A helical surface offers little free backbone to pair with, so a binder has to recognize it mostly through side chains. At this site isoleucines, a leucine and tyrosines lie among polar and charged groups, and the problem is to cover the greasy patches without burying a polar atom unpartnered. The target is a four-helix bundle protein from Bacteroidota, possibly one domain of it, and the binder is a nanobody. All structures and binding outcomes here come from a model, and none has been measured.

Target: MKSHKDLDIYNLAFEYAVEVHKLTLKLPKYELYEQGSQVRRSSKSIKDNIIEGYGRKAYKNDFIKFLIYAYASLLECKSQLEMISQLYPDLEVESMIVKYDELGAKIYKFTNYVESNWKTNR

Starting nanobody: QVQLVESGGGLVQAGGSLRLSCAASGLNFRFYGFGWFRQAPGKEREFVAAISFDGNTDYADSVKGRFTISRDNSKNTQYLQMNSLKPEDTAVYYCAAVMVGRSFREEDFDYWGQGTQVTVSS

Numbering is sequential along each chain, not by an antibody scheme, and substitutions always belong to the binder. The starting nanobody is the first working design. Its CDR1 carries N28, R30 and F31, with F31 lying against target I68, Y71, Y108 and T111. F53 and D54 of CDR2 meet target K65 and Y69, and V100 of CDR3 rests on target I68 and A72.

R30Q+V98G+V100L comes out far behind in the prediction. Binder R30 hydrogen-bonds to target N61, leans on I64 and forms a salt bridge with E115, which neutral glutamine cannot reproduce. Leucine also adds bulk at 100, and glycine may loosen CDR3. The model finds no reliable placement, so the causes cannot be separated.

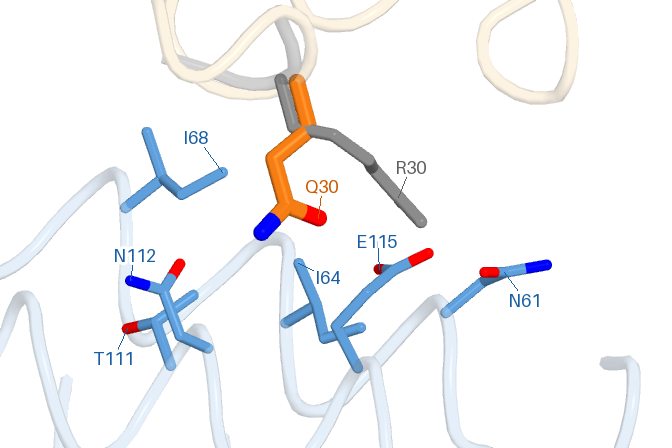
R30Q overlaid on the earlier pose near target N61, I64 and E115, with the old side chain gray, the new one orange and target residues blue. Only one of the repeated predictions is pictured each time, with dashes for its possible hydrogen bonds; the text counts only contacts that most of the models share.

N28Q+F31Y+D54G is expected to be a much weaker binder, with no convincing pose. It disturbs the hydrogen bonds from binder N28 to target N112 and from binder D54 to target Y69. It also brings a hydroxyl into the largely nonpolar seat of F31, where shedding water could be costly.

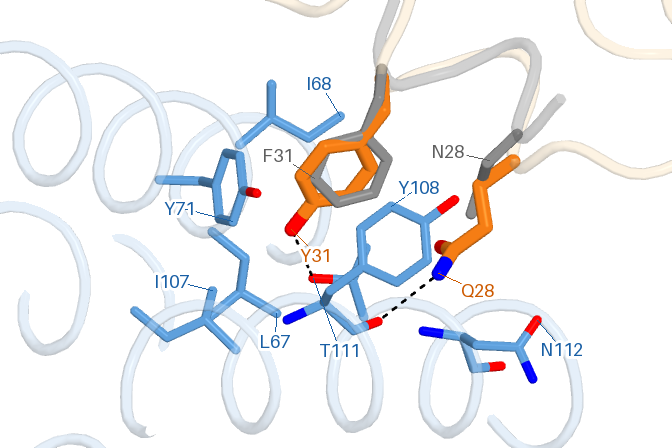
F31Y and N28Q beside target I68, Y71, Y108 and N112.

R30M+F53W is predicted to reduce affinity. Methionine packs on target T111, N112 and E115 but gives up arginine's hydrogen bond and salt bridge. Tryptophan covers the same target K65, I68 and Y69 as phenylalanine, while binder D54 slips off K65. New contacts from binder N28 to target Y108 and binder M99 to target L75 apparently do not compensate.

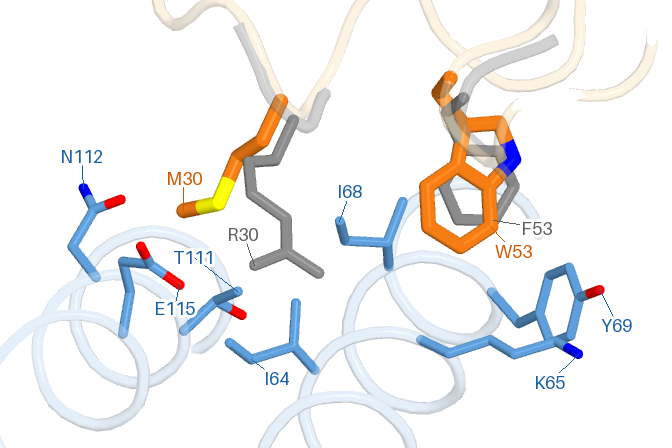
R30M and F53W among target K65, I68, Y69, T111, N112 and E115.

R30S+F31P+F53W is far less likely to bind, by the model, which cannot settle on a complex. Serine is too short to do arginine's work, and proline removes the ring that bridges two target helices while constraining CDR1. Either could matter.

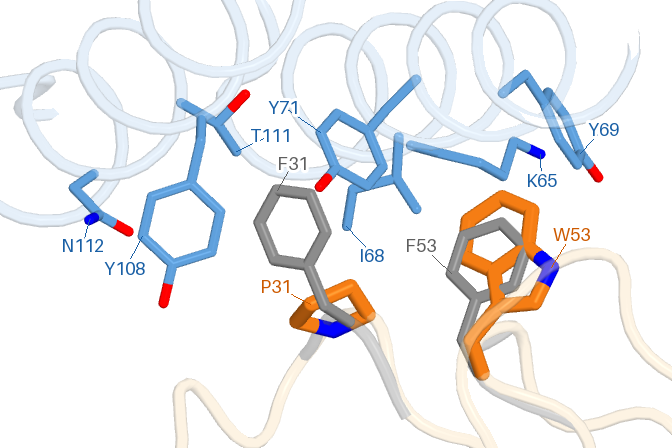
F31P and F53W overlaid on the earlier pose, with target K65, I68, Y71 and Y108.

N28Y+F53W comes out behind in the prediction. The tyrosine keeps target Y108 but loses the hydrogen bond to N112. W53 holds target K65 and I68 without Y69, and binder D54 loses both its partners. The larger rings seem to cost polar contacts without finding new surface in this pose.

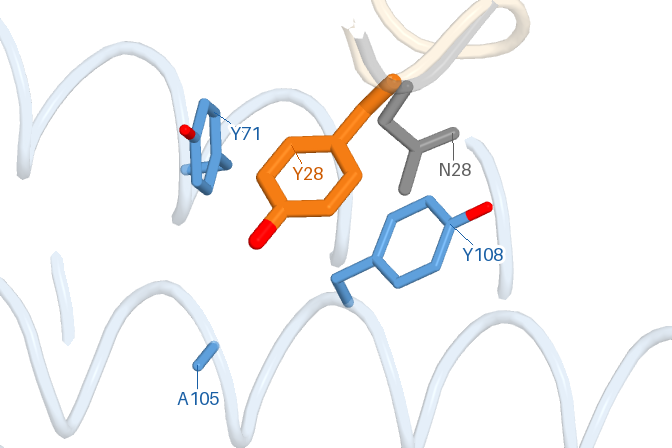
N28Y near target Y71, A105 and Y108, with the old binder laid onto the new pose.

For R30M+V100P, the model expects a weaker binder. Methionine only grazes the target around T111 and E115, and proline covers the same I68 and A72 as valine. Binder F53 and D54 both let go of target K65, so contacts are lost with little in return.

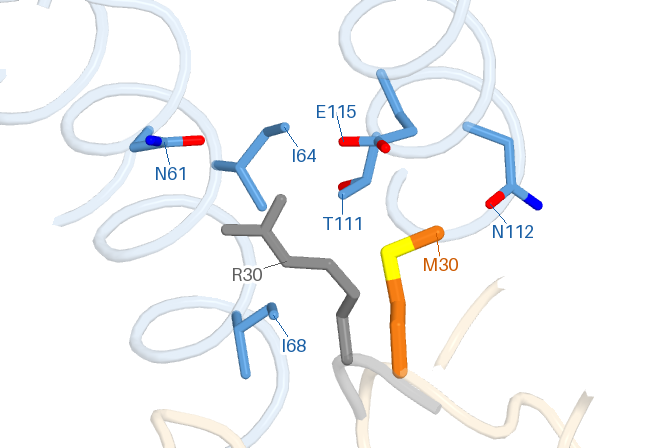
R30M with target N61, I64, T111, N112 and E115.

F31Y+F53N+D54N is predicted to be severely damaging, and yields no dependable pose. Besides adding the hydroxyl at 31, it neutralizes D54 and puts a small amide where a ring covered target I68, Y69 and K65. The loss of nonpolar cover is a plausible cause.

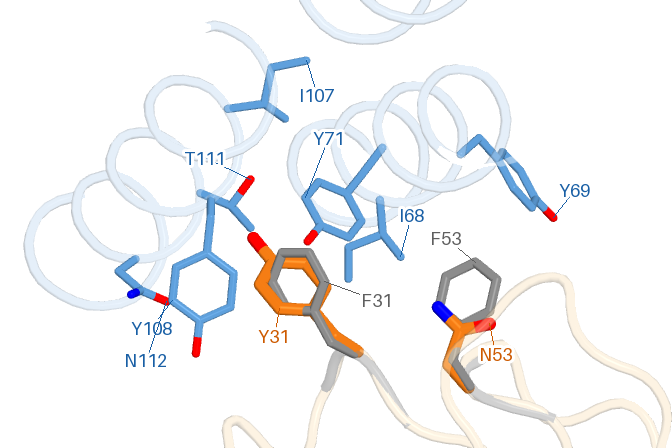
F31Y and F53N overlaid on the earlier pose, with target I68, Y69, Y71 and Y108.

With R30P+F53H+V100I, predicted affinity falls sharply and the docking is uncertain. Proline cannot stand in for arginine's polar contacts, histidine is a more polar cover for target I68, and isoleucine may crowd target A72.

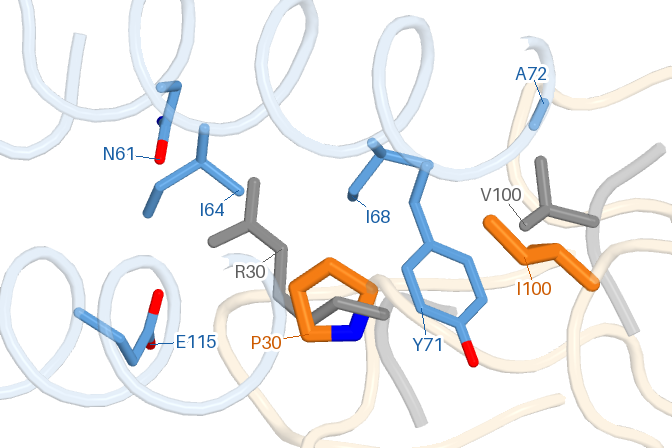
R30P and V100I near target N61, I64, I68, A72 and E115.

G33S+R105D+E106P also lands far behind in the prediction, without a credible pose. None of these binder positions steadily touches the target, so direct contacts do not explain it. Replacing a glycine, reversing a charge and inserting a proline could all reshape the loops.

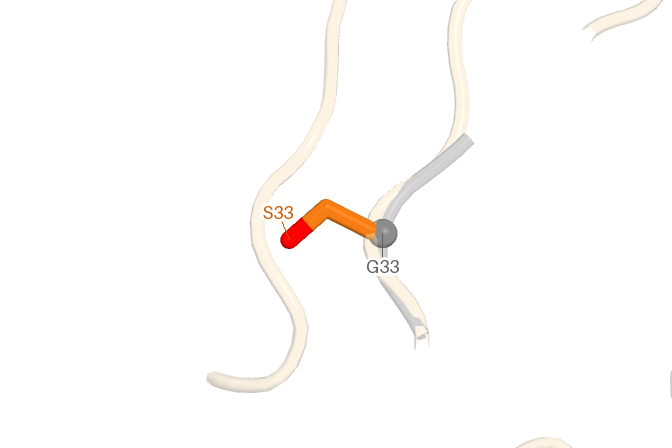
G33S, with no target residue close enough to be drawn.

N28Y+F53W+V100P is expected to be a stronger binder, and becomes the working design. The pose shifts. Y28 now lies on target Y71, G104, A105 and Y108, where the small glycine and alanine leave room for a ring. W53 trades target Y69 for I64, P100 and binder M99 reach target L75, and F31 adds target I107. In exchange, binder R30 leaves target N61 and I64, and D54 leaves K65.

Only V100P separates this from the unsuccessful N28Y+F53W, so proline makes the difference in this background, perhaps by shaping CDR3 so that the rings can seat. It brought no predicted gain alongside R30M, which suggests that it depends on its partners.

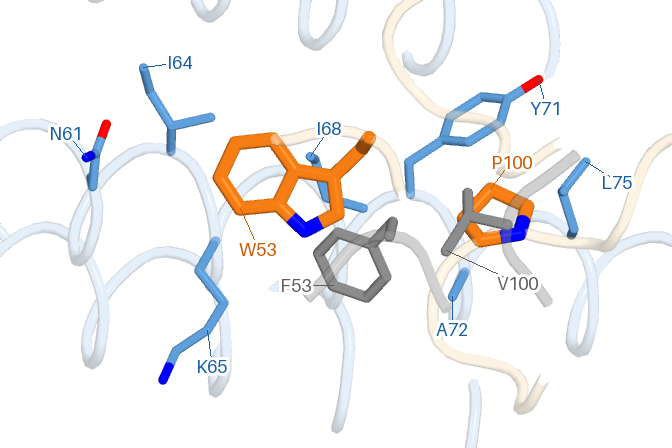
F53W and V100P against target I64, K65, I68, A72 and L75.

On the new working design, Y28F+R30N+M99F is predicted to be highly damaging, leaving no trustworthy placement. R30 now only brushes the target, so there is little to lose there directly. Removing the hydroxyl from Y28, or putting a rigid ring where flexible M99 meets target L75, may matter more.

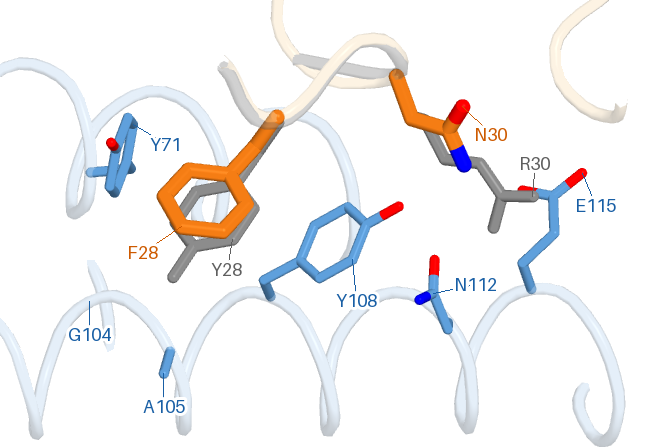
Y28F and R30N overlaid on the earlier pose, with target Y71, G104, A105, Y108 and E115.

By the model, R30L+Y32E is much less likely to bind, and no clear pose emerges. Both original side chains touch the target only lightly. Glutamate would, however, put a charge near target Y71 and L75 and remove a ring that may support the loops, while branched leucine may fit poorly at 30.

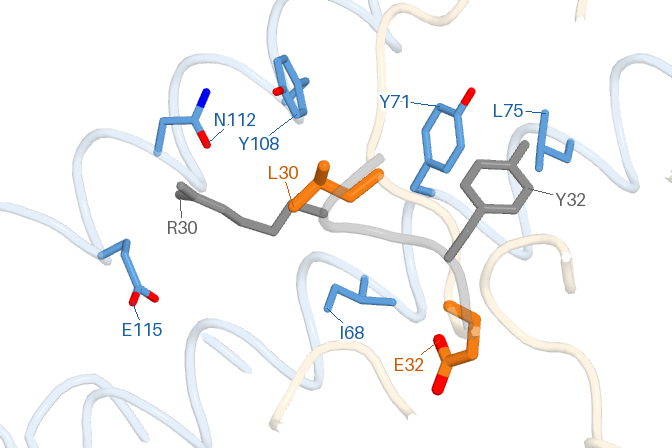
R30L and Y32E overlaid on the earlier pose, with target Y71, L75, N112 and E115.

Y28R+F31Y+Y32F is expected to reduce affinity greatly, again with an unresolved complex. Arginine replaces the ring over target G104 and A105 with a flexible charged chain, the hydroxyl at 31 comes near target I68 and I107, and position 32 loses its own. Every design containing F31Y has fared badly, though always with other substitutions present.

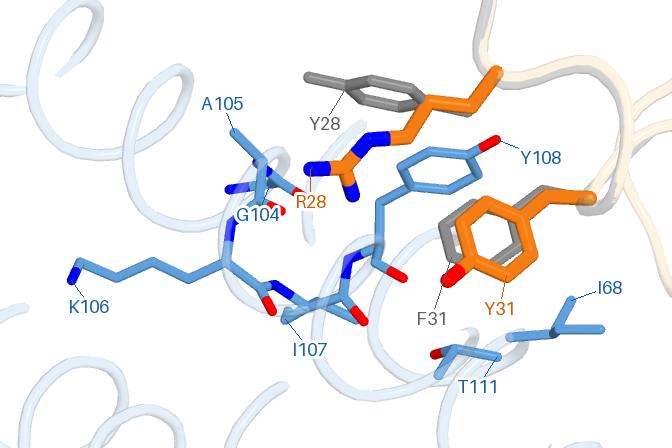
F31Y and Y28R overlaid on the earlier pose, with target I68, G104, A105, I107 and Y108.

R30M+N56R comes out ahead in the prediction and is carried forward as the working design. Methionine packs on target T111, N112 and E115, where arginine had become marginal. The earlier R30M designs sacrificed a well-engaged arginine, and the shifted pose probably removes that cost. Binder position 56 makes no steady contact before or after, but an electrostatic contribution cannot be excluded.

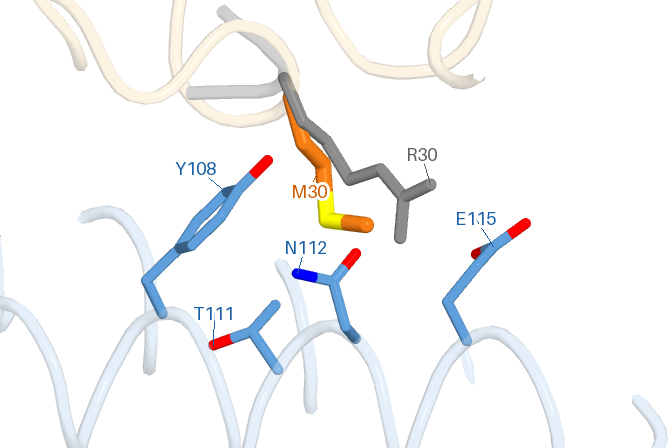
R30M beside target Y108, T111, N112 and E115.

F29Y+G101A+D110Q is predicted to be advantageous, and it too is kept. Alanine's methyl turns a glancing touch on target Y69 into real packing and may stiffen CDR3. Binder position 29 still only skims target Y108, and 110 stays out of contact. The alanine offers the most visible explanation, although it is not tested alone.

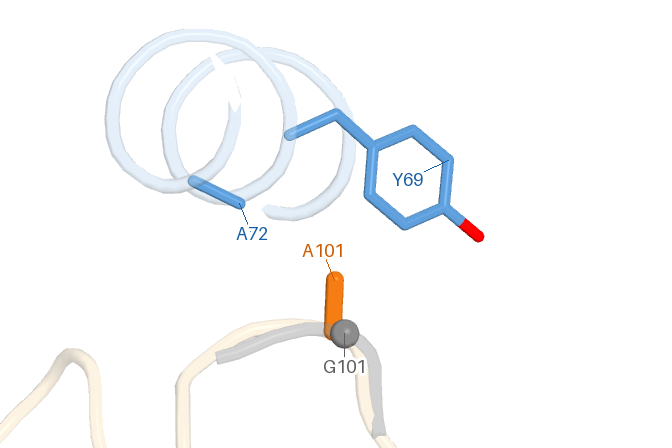
G101A next to target Y69 and A72.

This working design is the best of the run. It carries N28Y+F29Y+R30M+F53W+N56R+V100P+G101A+D110Q, comes out far ahead of the start in the prediction, and has a confidently modelled interface.

Final nanobody: QVQLVESGGGLVQAGGSLRLSCAASGLYYMFYGFGWFRQAPGKEREFVAAISWDGRTDYADSVKGRFTISRDNSKNTQYLQMNSLKPEDTAVYYCAAVMPARSFREEDFQYWGQGTQVTVSS

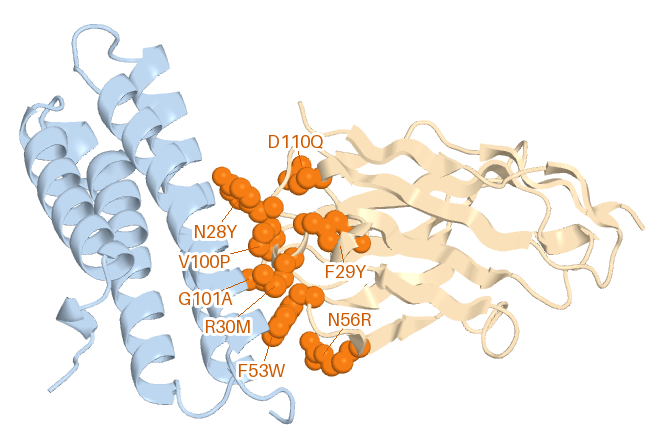
The final complex, with the target pale blue, the binder pale orange and side chains that differ from the start as orange spheres.

The predictions favor broad aromatic and nonpolar cover across two target helices. At the center they favor phenylalanine at binder position 31, against target I68, Y71, I107, Y108 and T111. Tyrosine at 28 lies over target G104 and A105 and hydrogen-bonds to the A105 backbone, while tryptophan at 53 covers target N61, I64, K65 and I68. These two rings are favored together with proline at 100, which ends up on target Y71 and L75. In that pose, methionine suits position 30, along target Y108, T111, N112 and E115, and a small alanine suits 101, against target Y69.

The predictions argue against giving up polar contacts without gaining packing. With less certainty, since the substitutions came in groups, they also disfavor tyrosine or proline at 31, small polar residues at 53, charges at 28 or 32, and drastic changes to loop residues that merely appear idle.